Scientist: The target is a STAS domain-containing protein from Mitsuokella: MKYVFISDDTATVAVDGRYDLVRNVEVTKEIQDALGQGCRRIHIDLSKTTYIDSSVEWSWIRMYRRVGDTNFRLSGASGMVLDALRTAKFDKWIR

The starting nanobody is: QVKLQQSGGGLVQPGGSLRLSCAASESLSSFVLVGWYRQAPGNQRELVATIASDGRIYYADSVKGRFTISRDNAKNTVYLQMNNLEPGDTAVYYCNLVRKSDEFWFENYWGQGTQVTVSS

Predicted complex (target, then binder):
């Protein structure tokens, strides 16, 4: 896996730079594989991410619905990425 | 079912050119990404070039300036113009089209692959 790291039951996503449509296609495949291996939690680590697009937000909504609200979290957002999260009302998952 | 028919490829000398084509059985506008991957023996399949639905084009660093991706929406065809070919470009080239699924997944459609061989 290039973007997803598994520890215990948590699949952690880390994208360095632009988390755009191309990366999102690859990330969602890796998340699907991790859930198939028994992961129950998804953590999106945005500490090195400098850009997100609407396709990523669309996919995160479906991820949290799949694993449940308490099993999905975001962390590390700053700058334009943090602004985008607040605009989309995703800041409730920053924990 | 989306059907992809690839054409082009073959044997060329270093510095030569080839053009790959991929004709889809559906409108290219129904896909969020249309592009090309390649796989050399012993390696993982790698992205070569892709066009996003917003018009953005992506190239692998190793092909920038030498390869040009394009599309013809009227013919539902994606092209890869490969110039100044090097032995390191030797691989099977795969057309790839990506569409959103009803869940959070993407559906990937792959062409049959075509061999490109660059040798002196």
């Amino acid at each position: 896996m290039k973007y997803v790291f598994i520890s215990d039951d948590t699949a952690t996503v880390a994208v360095d730079g632009r988390y755009d449509l191309v990366r999102n296609v690859e990330v969602t495949k890796e998340i699907q594989d991790a859930l198939g291996q028994g992961c129950r939690r998804i953590h999106i680590d945005l500490s090195k991410t400098t850009y997100i697009d609407s396709s990523v937000e669309w996919s995160w909504i479906r991820m949290y619905r799949r694993v449940g609200d308490t099993n999905f979290r975001l962390s590390g957002a700053s700058g334009m990425v943090l602004d985008a999260l607040r605009t989309a009302k995703f800041d409730k998952w920053i924990r | 079912q989306v059907k992809l028919q690839q054409s082009g490829g073959g044997l060329v000398q270093p510095g030569g050119s080839l053009r790959l084509s991929c004709a889809a059985s559906e409108s290219l506008s129904s896909f969020v990404l249309v592009g090309w991957y390649r796989q050399a023996p012993g390696n993982q399949r790698e992205l070569v070039a892709t066009i996003a639905s917003d018009g953005r084009i992506y190239y692998a660093d190793s092909v920038k300036g030498r390869f040009t991706i394009s599309r013809d929406n009227a013919k539902n065809t994606v092209y890869l113009q490969m110039n100044n070919l090097e032995p390191g470009d030797t691989a099977v080239y795969y057309c790839n089209l990506v569409r959103k699924s009803d869940e959070f997944w993407f559906e990937n459609y792959w062409g049959q692959g075509t061999q490109v061989t660059v040798s002196s």

Numbering runs sequentially along each chain. Where is the site?

Colleague: On the target's helices, around L21 to L35 and W58 to R66. The binder's CDR1 and CDR2 meet target L21 and V22, while CDR3 supplies the aromatic run F104, W105 and F106. All structures and outcomes here are computed, not measured. Each trial is compared with the best design so far, the reference.

Scientist: Does S53N/S101R/F104Y, in CDR2 and CDR3, undermine what the starting design does well?

Colleague: Yes, the prediction is far worse, with no reliable pose. Binder S53 had no lasting contact, S101 grazed target W58, and F104 lay against target I31, R62, M63 and R66. An added hydroxyl or positive charge may suit that area poorly, but no swap is isolated.

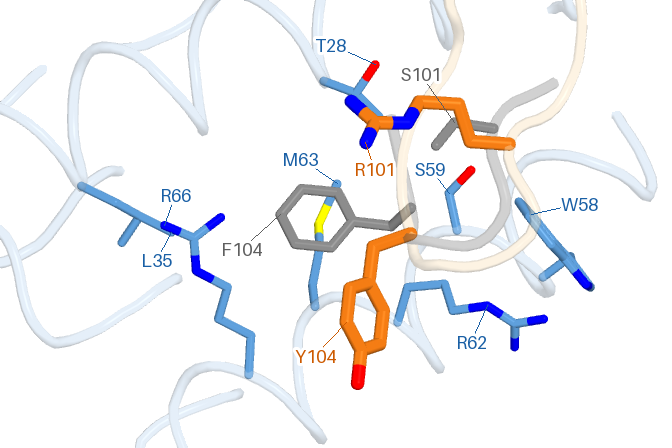
F104Y and S101R near target W58, R62, M63 and R66, with old side chains gray, new ones orange and target residues blue. The close-ups each come from a single predicted structure, whose polar contacts are dashed; the description keeps to bonds found in a majority of the models.

Scientist: Does E103D, in CDR3, raise, lower or preserve binding?

Colleague: It raises predicted binding and becomes the reference. The glutamate only brushed target R62, whereas the shorter aspartate forms a salt bridge with target R66. Binder F104 also gains target Q32, L35 and a backbone hydrogen bond to S59, suggesting that the loop seats better.

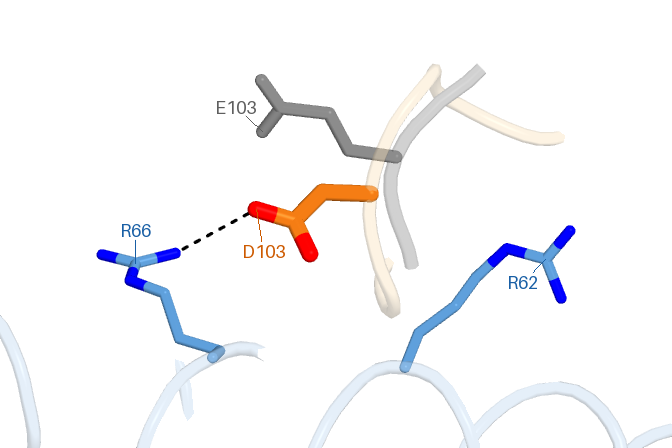
E103D with target R62 and R66.

Scientist: Does L33F/W105D, in CDR1 and CDR3, make a better or worse binder?

Colleague: A much worse one in the prediction, which finds no dependable pose. Binder L33 rested on target L21 and V22, and W105 on target T28 and Q32. Phenylalanine may crowd the first patch, and aspartate gives up a broad ring at the second. Either could be responsible.

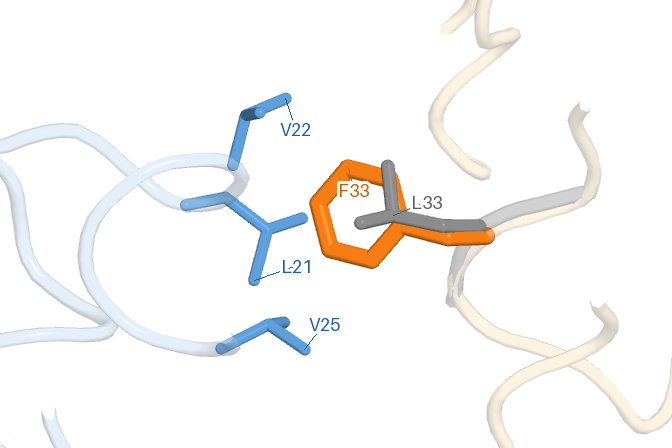
L33F laid onto the earlier pose, with target L21, V22 and V25.

Scientist: How does A52H/V98I/S101Y, in CDR2 and CDR3, alter recognition?

Colleague: Predicted recognition worsens sharply, and the placement becomes uncertain. Binder A52 skimmed target L21, V98 sat against target V25, and S101 grazed target W58. All three side chains grow, so crowding is plausible.

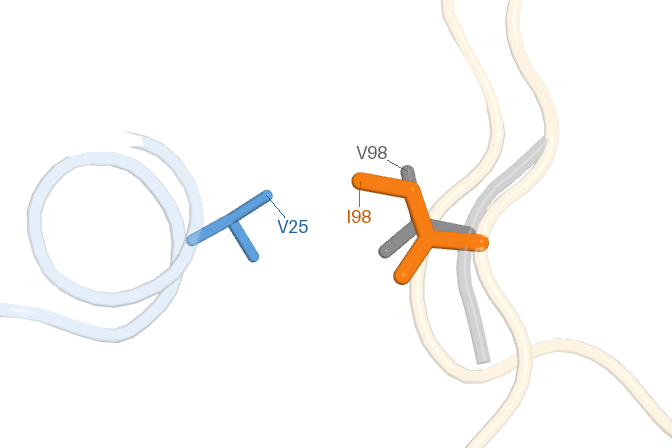
V98I laid onto the earlier pose, with target V25.

Scientist: Does W105F, in CDR3, undermine the reference?

Colleague: Yes, it is predicted to bind less well. The smaller ring still meets target T28 and Q32, but binder F104 loses its backbone hydrogen bond to target S59. Tryptophan may help position its neighbour in this version of the loop.

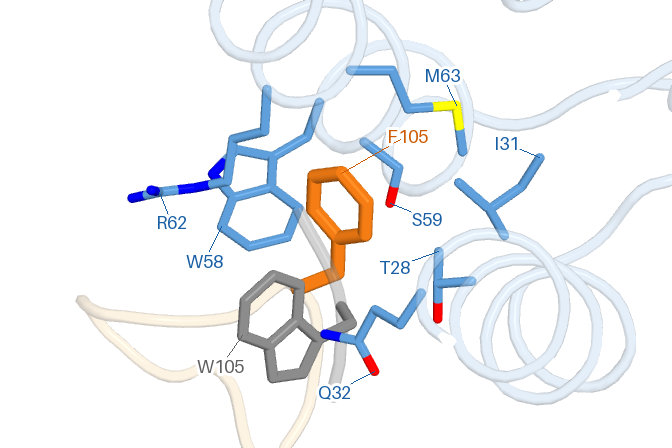
W105F with target residues including T28, Q32 and S59.

Scientist: What does W105D/F106G, both in CDR3, do to binding?

Colleague: It greatly lowers predicted binding, leaving no trustworthy pose. Binder W105 covered target T28 and Q32, and F106 covered target L21, N24, V25 and W58. Removing both rings probably strips away much of the buried surface, and glycine may loosen the loop.

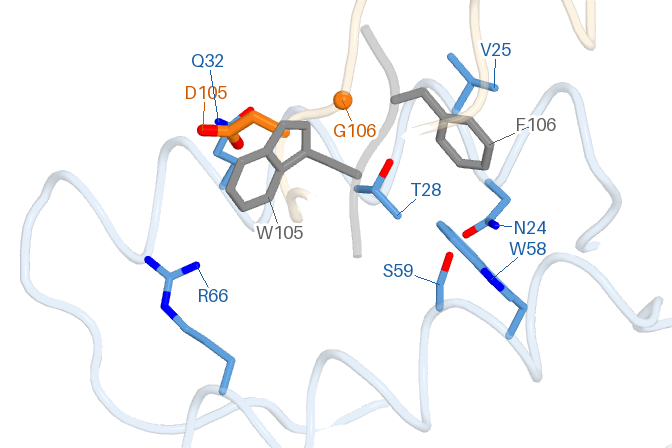
F106G and W105D laid onto the earlier pose, with target N24, V25, T28, Q32 and W58.

Scientist: Is the binder better or worse with V98A/K100R, in CDR3?

Colleague: Far worse, as modelled, and it has no settled placement. Binder V98 touched target V25, and K100 lay along target W58. Alanine offers less surface, while arginine puts a bulkier charged group near target R62, but their effects can't be separated.

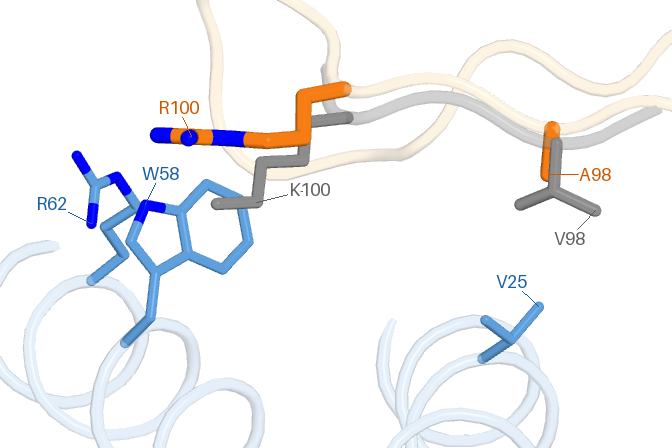
K100R and V98A laid onto the earlier pose, with target V25, W58 and R62.

Scientist: How does recognition respond to A52M/Y58L/F106N, in CDR2 and CDR3?

Colleague: It is predicted to deteriorate badly, with no credible pose. Binder A52 was at the edge of target L21, and Y58 leaned on target V22. Asparagine seems a poor substitute for F106 against the greasy target L21, V25 and W58, though the other swaps may contribute.

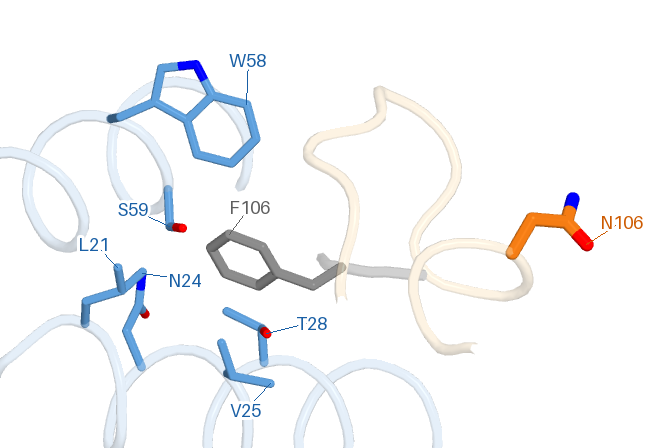
F106N laid onto the earlier pose, with target L21, N24, V25 and W58.

Scientist: Does S101T/D103L, in CDR3, undermine what the reference does well?

Colleague: Yes, expected binding falls. Binder position 101 loses its faint contact with target W58, and leucine cannot keep the salt bridge to target R66. Neither new residue holds a lasting contact. The lost charge pair is the likelier cause, though it isn't isolated.

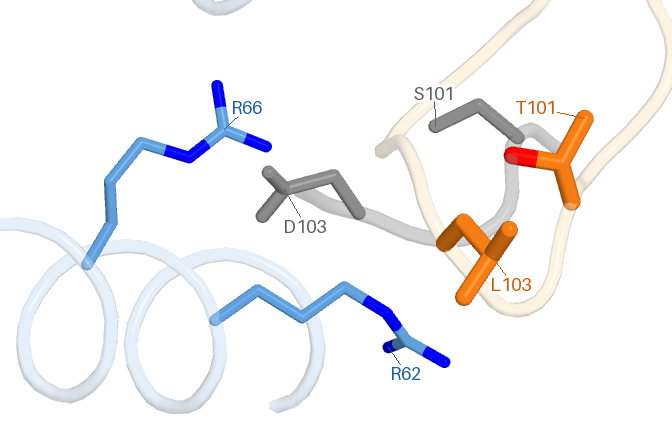
D103L and S101T with target R62 and R66.

Scientist: Does F104W, in CDR3, raise, lower or preserve binding?

Colleague: It lowers predicted binding. Phenylalanine nestled among target T28, I31, Q32, L35, S59, R62, M63 and R66. Tryptophan merely skims target Q32 and R62, and the backbone hydrogen bond to S59 disappears. I infer that the pocket is too tight for the larger ring.

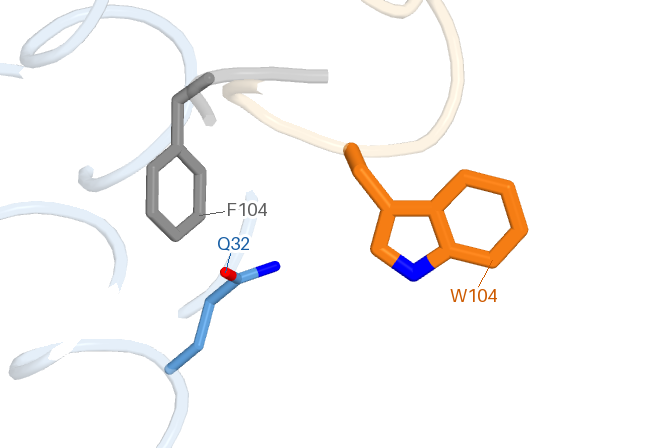
F104W, with the old binder laid onto the new pose beside target Q32.

Scientist: Does V98A/N108Q, in CDR3, give a better or worse binder?

Colleague: A better one by prediction, and it becomes the reference. Alanine keeps the contact with target V25, and the longer glutamine rests against V25, which asparagine hardly reached. So alanine is acceptable here, which casts suspicion on K100R in the earlier pair, although N108Q could be compensating.

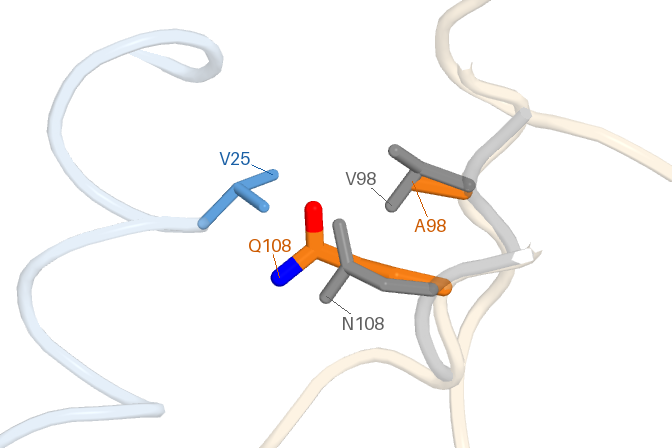
V98A and N108Q with target V25.

Scientist: How does A52T/K100N, in CDR2 and CDR3, alter recognition?

Colleague: Modelled recognition improves, and both swaps carry forward. Binder position 52 still just brushes target L21, while positions 100 and 106 lose target W58, and F106 also loses T28. Binder L33 gains target V25, and W105 gains target R66. Shedding a positive charge near the target's arginines may help, but these mixed contacts don't settle it.

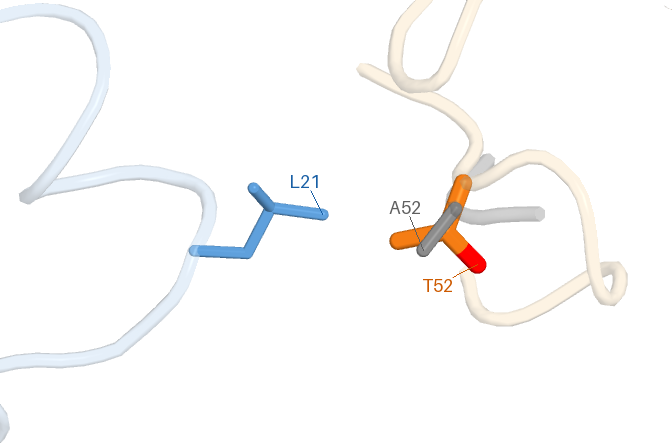
A52T with target L21.

Scientist: Does Y58H/A98T, in CDR2 and CDR3, undermine the reference?

Colleague: Yes, the predicted binding weakens. Histidine gives up tyrosine's contact with target V22 and only grazes target R23. Threonine still meets target V25, but binder L33 loses it, while F106 regains target T28. More polar groups may suit these valines less well, though neither swap is tested alone.

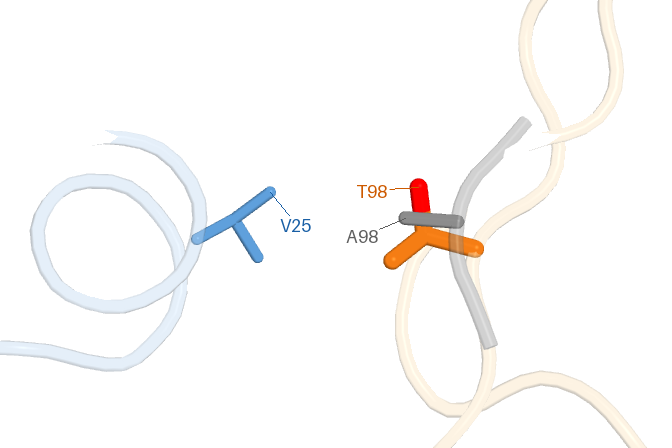
A98T with target V25.

Scientist: What happens to binding with T50Q/W105Q, in CDR2 and CDR3?

Colleague: Predicted binding drops steeply, and the pose shifts. Binder position 50 trades target V22 for a hydrogen bond to target S54. Position 105 trades ring contacts with target T28, Q32 and R66 for hydrogen bonds to T28 and, through backbone, R62. Binder V32 and L33 leave the target's L21/V22 patch. The new polar bonds apparently cannot repay the lost nonpolar contact.

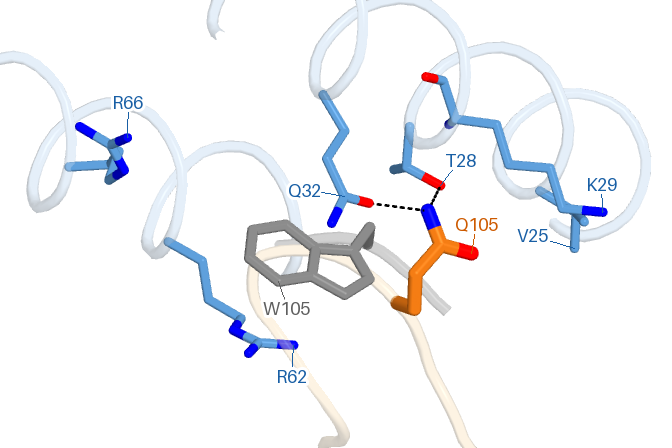
W105Q with target residues including T28, Q32, R62 and R66.

Scientist: Is T50A/R56G/Y58T, all in CDR2, a change for better or worse?

Colleague: For the better, the prediction says, making this the reference. Binder positions 50 and 58 now touch target V22 only lightly, and 56 has no lasting contact before or after. Binder T52 settles against target L21 and framework Y37 against target E26, although L33 loses target L21 and V25. A trimmer CDR2 may let the binder reseat, but the credit belongs to the group.

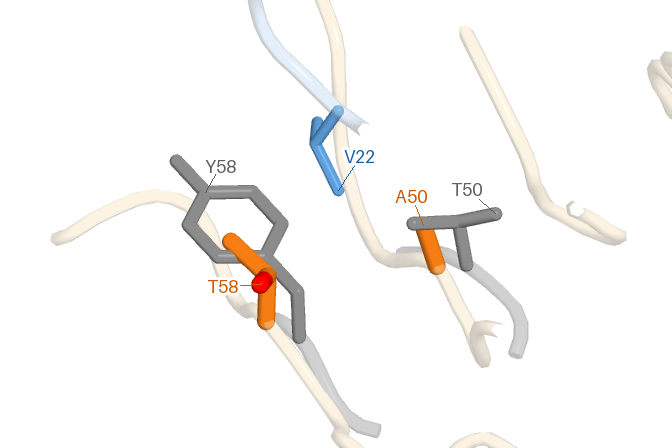
Y58T and T50A with target V22.

Scientist: How does A50T/Q108H, in CDR2 and CDR3, affect recognition?

Colleague: Computed recognition is far worse. Binder position 50 still grazes target V22, but histidine scarcely reaches target V25, where glutamine fitted. Binder A98 also loses V25, and Y37 loses its contact and hydrogen bond with target E26. Earlier references carried T50, so I suspect the rigid histidine, without proof.

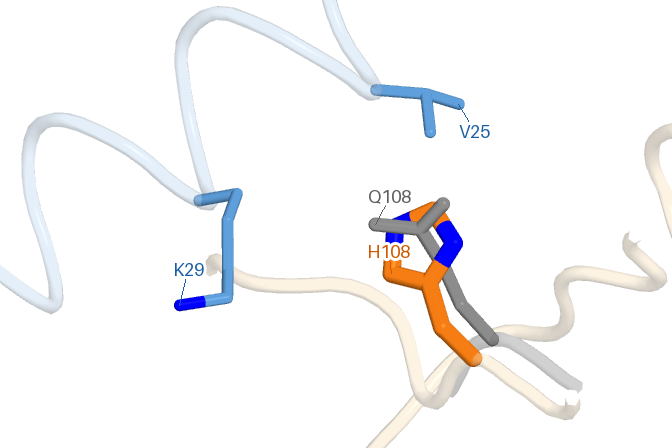
Q108H with target V25 and K29.

Scientist: Does W105F, in CDR3, undermine the present reference?

Colleague: No, it keeps pace in the prediction, so the reference stays. Phenylalanine keeps target T28 and Q32 but drops R66. Binder F104 loses some contact with target S59, yet retains the backbone hydrogen bond that this swap cost earlier, which may explain the different outcome.

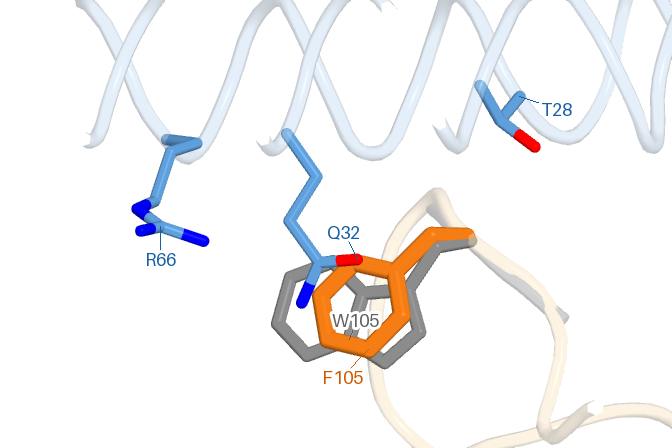
W105F with target T28, Q32 and R66.

Scientist: Which design is best overall?

Colleague: The one carrying T50A/A52T/R56G/Y58T/V98A/K100N/E103D/N108Q. It is predicted to bind far better than the start, with a confidently modelled interface: QVKLQQSGGGLVQPGGSLRLSCAASESLSSFVLVGWYRQAPGNQRELVAAITSDGGITYADSVKGRFTISRDNAKNTVYLQMNNLEPGDTAVYYCNLARNSDDFWFEQYWGQGTQVTVSS

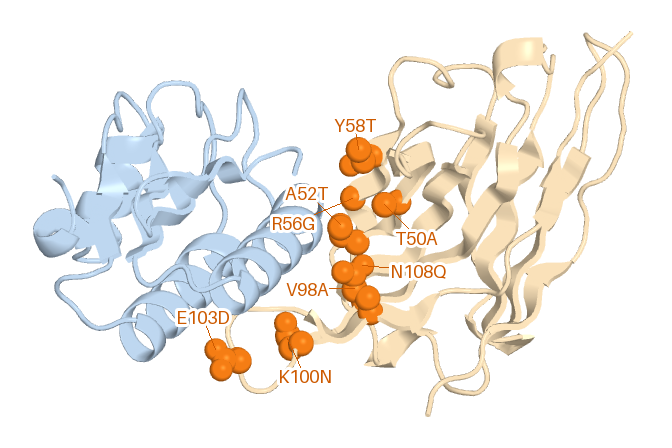
The whole final complex, target pale blue and binder pale orange, with side chains that differ from the start as orange spheres.

Scientist: What does this target want from a binder?

Colleague: The predictions favor an aromatic CDR3 with an acidic neighbour. Binder F104 fills the pocket around target I31, L35 and M63. Position 105 needs a ring over target T28 and Q32, with tryptophan the safer choice, and F106 covers target L21, N24 and V25. Binder D103 pairs with target R66, while the D102 backbone bonds to target R62.

Around that core, they favor binder A98 and Q108 against target V25, V32, L33 and T52 on target L21 and V22, Y37 at target E26, and a compact CDR2. They disfavor a larger ring at binder 104. Judging from combined swaps, they also disfavor losing the acid at 103, polar or tiny replacements at 105 and 106, histidine at 108, and arginine at 100 or 101.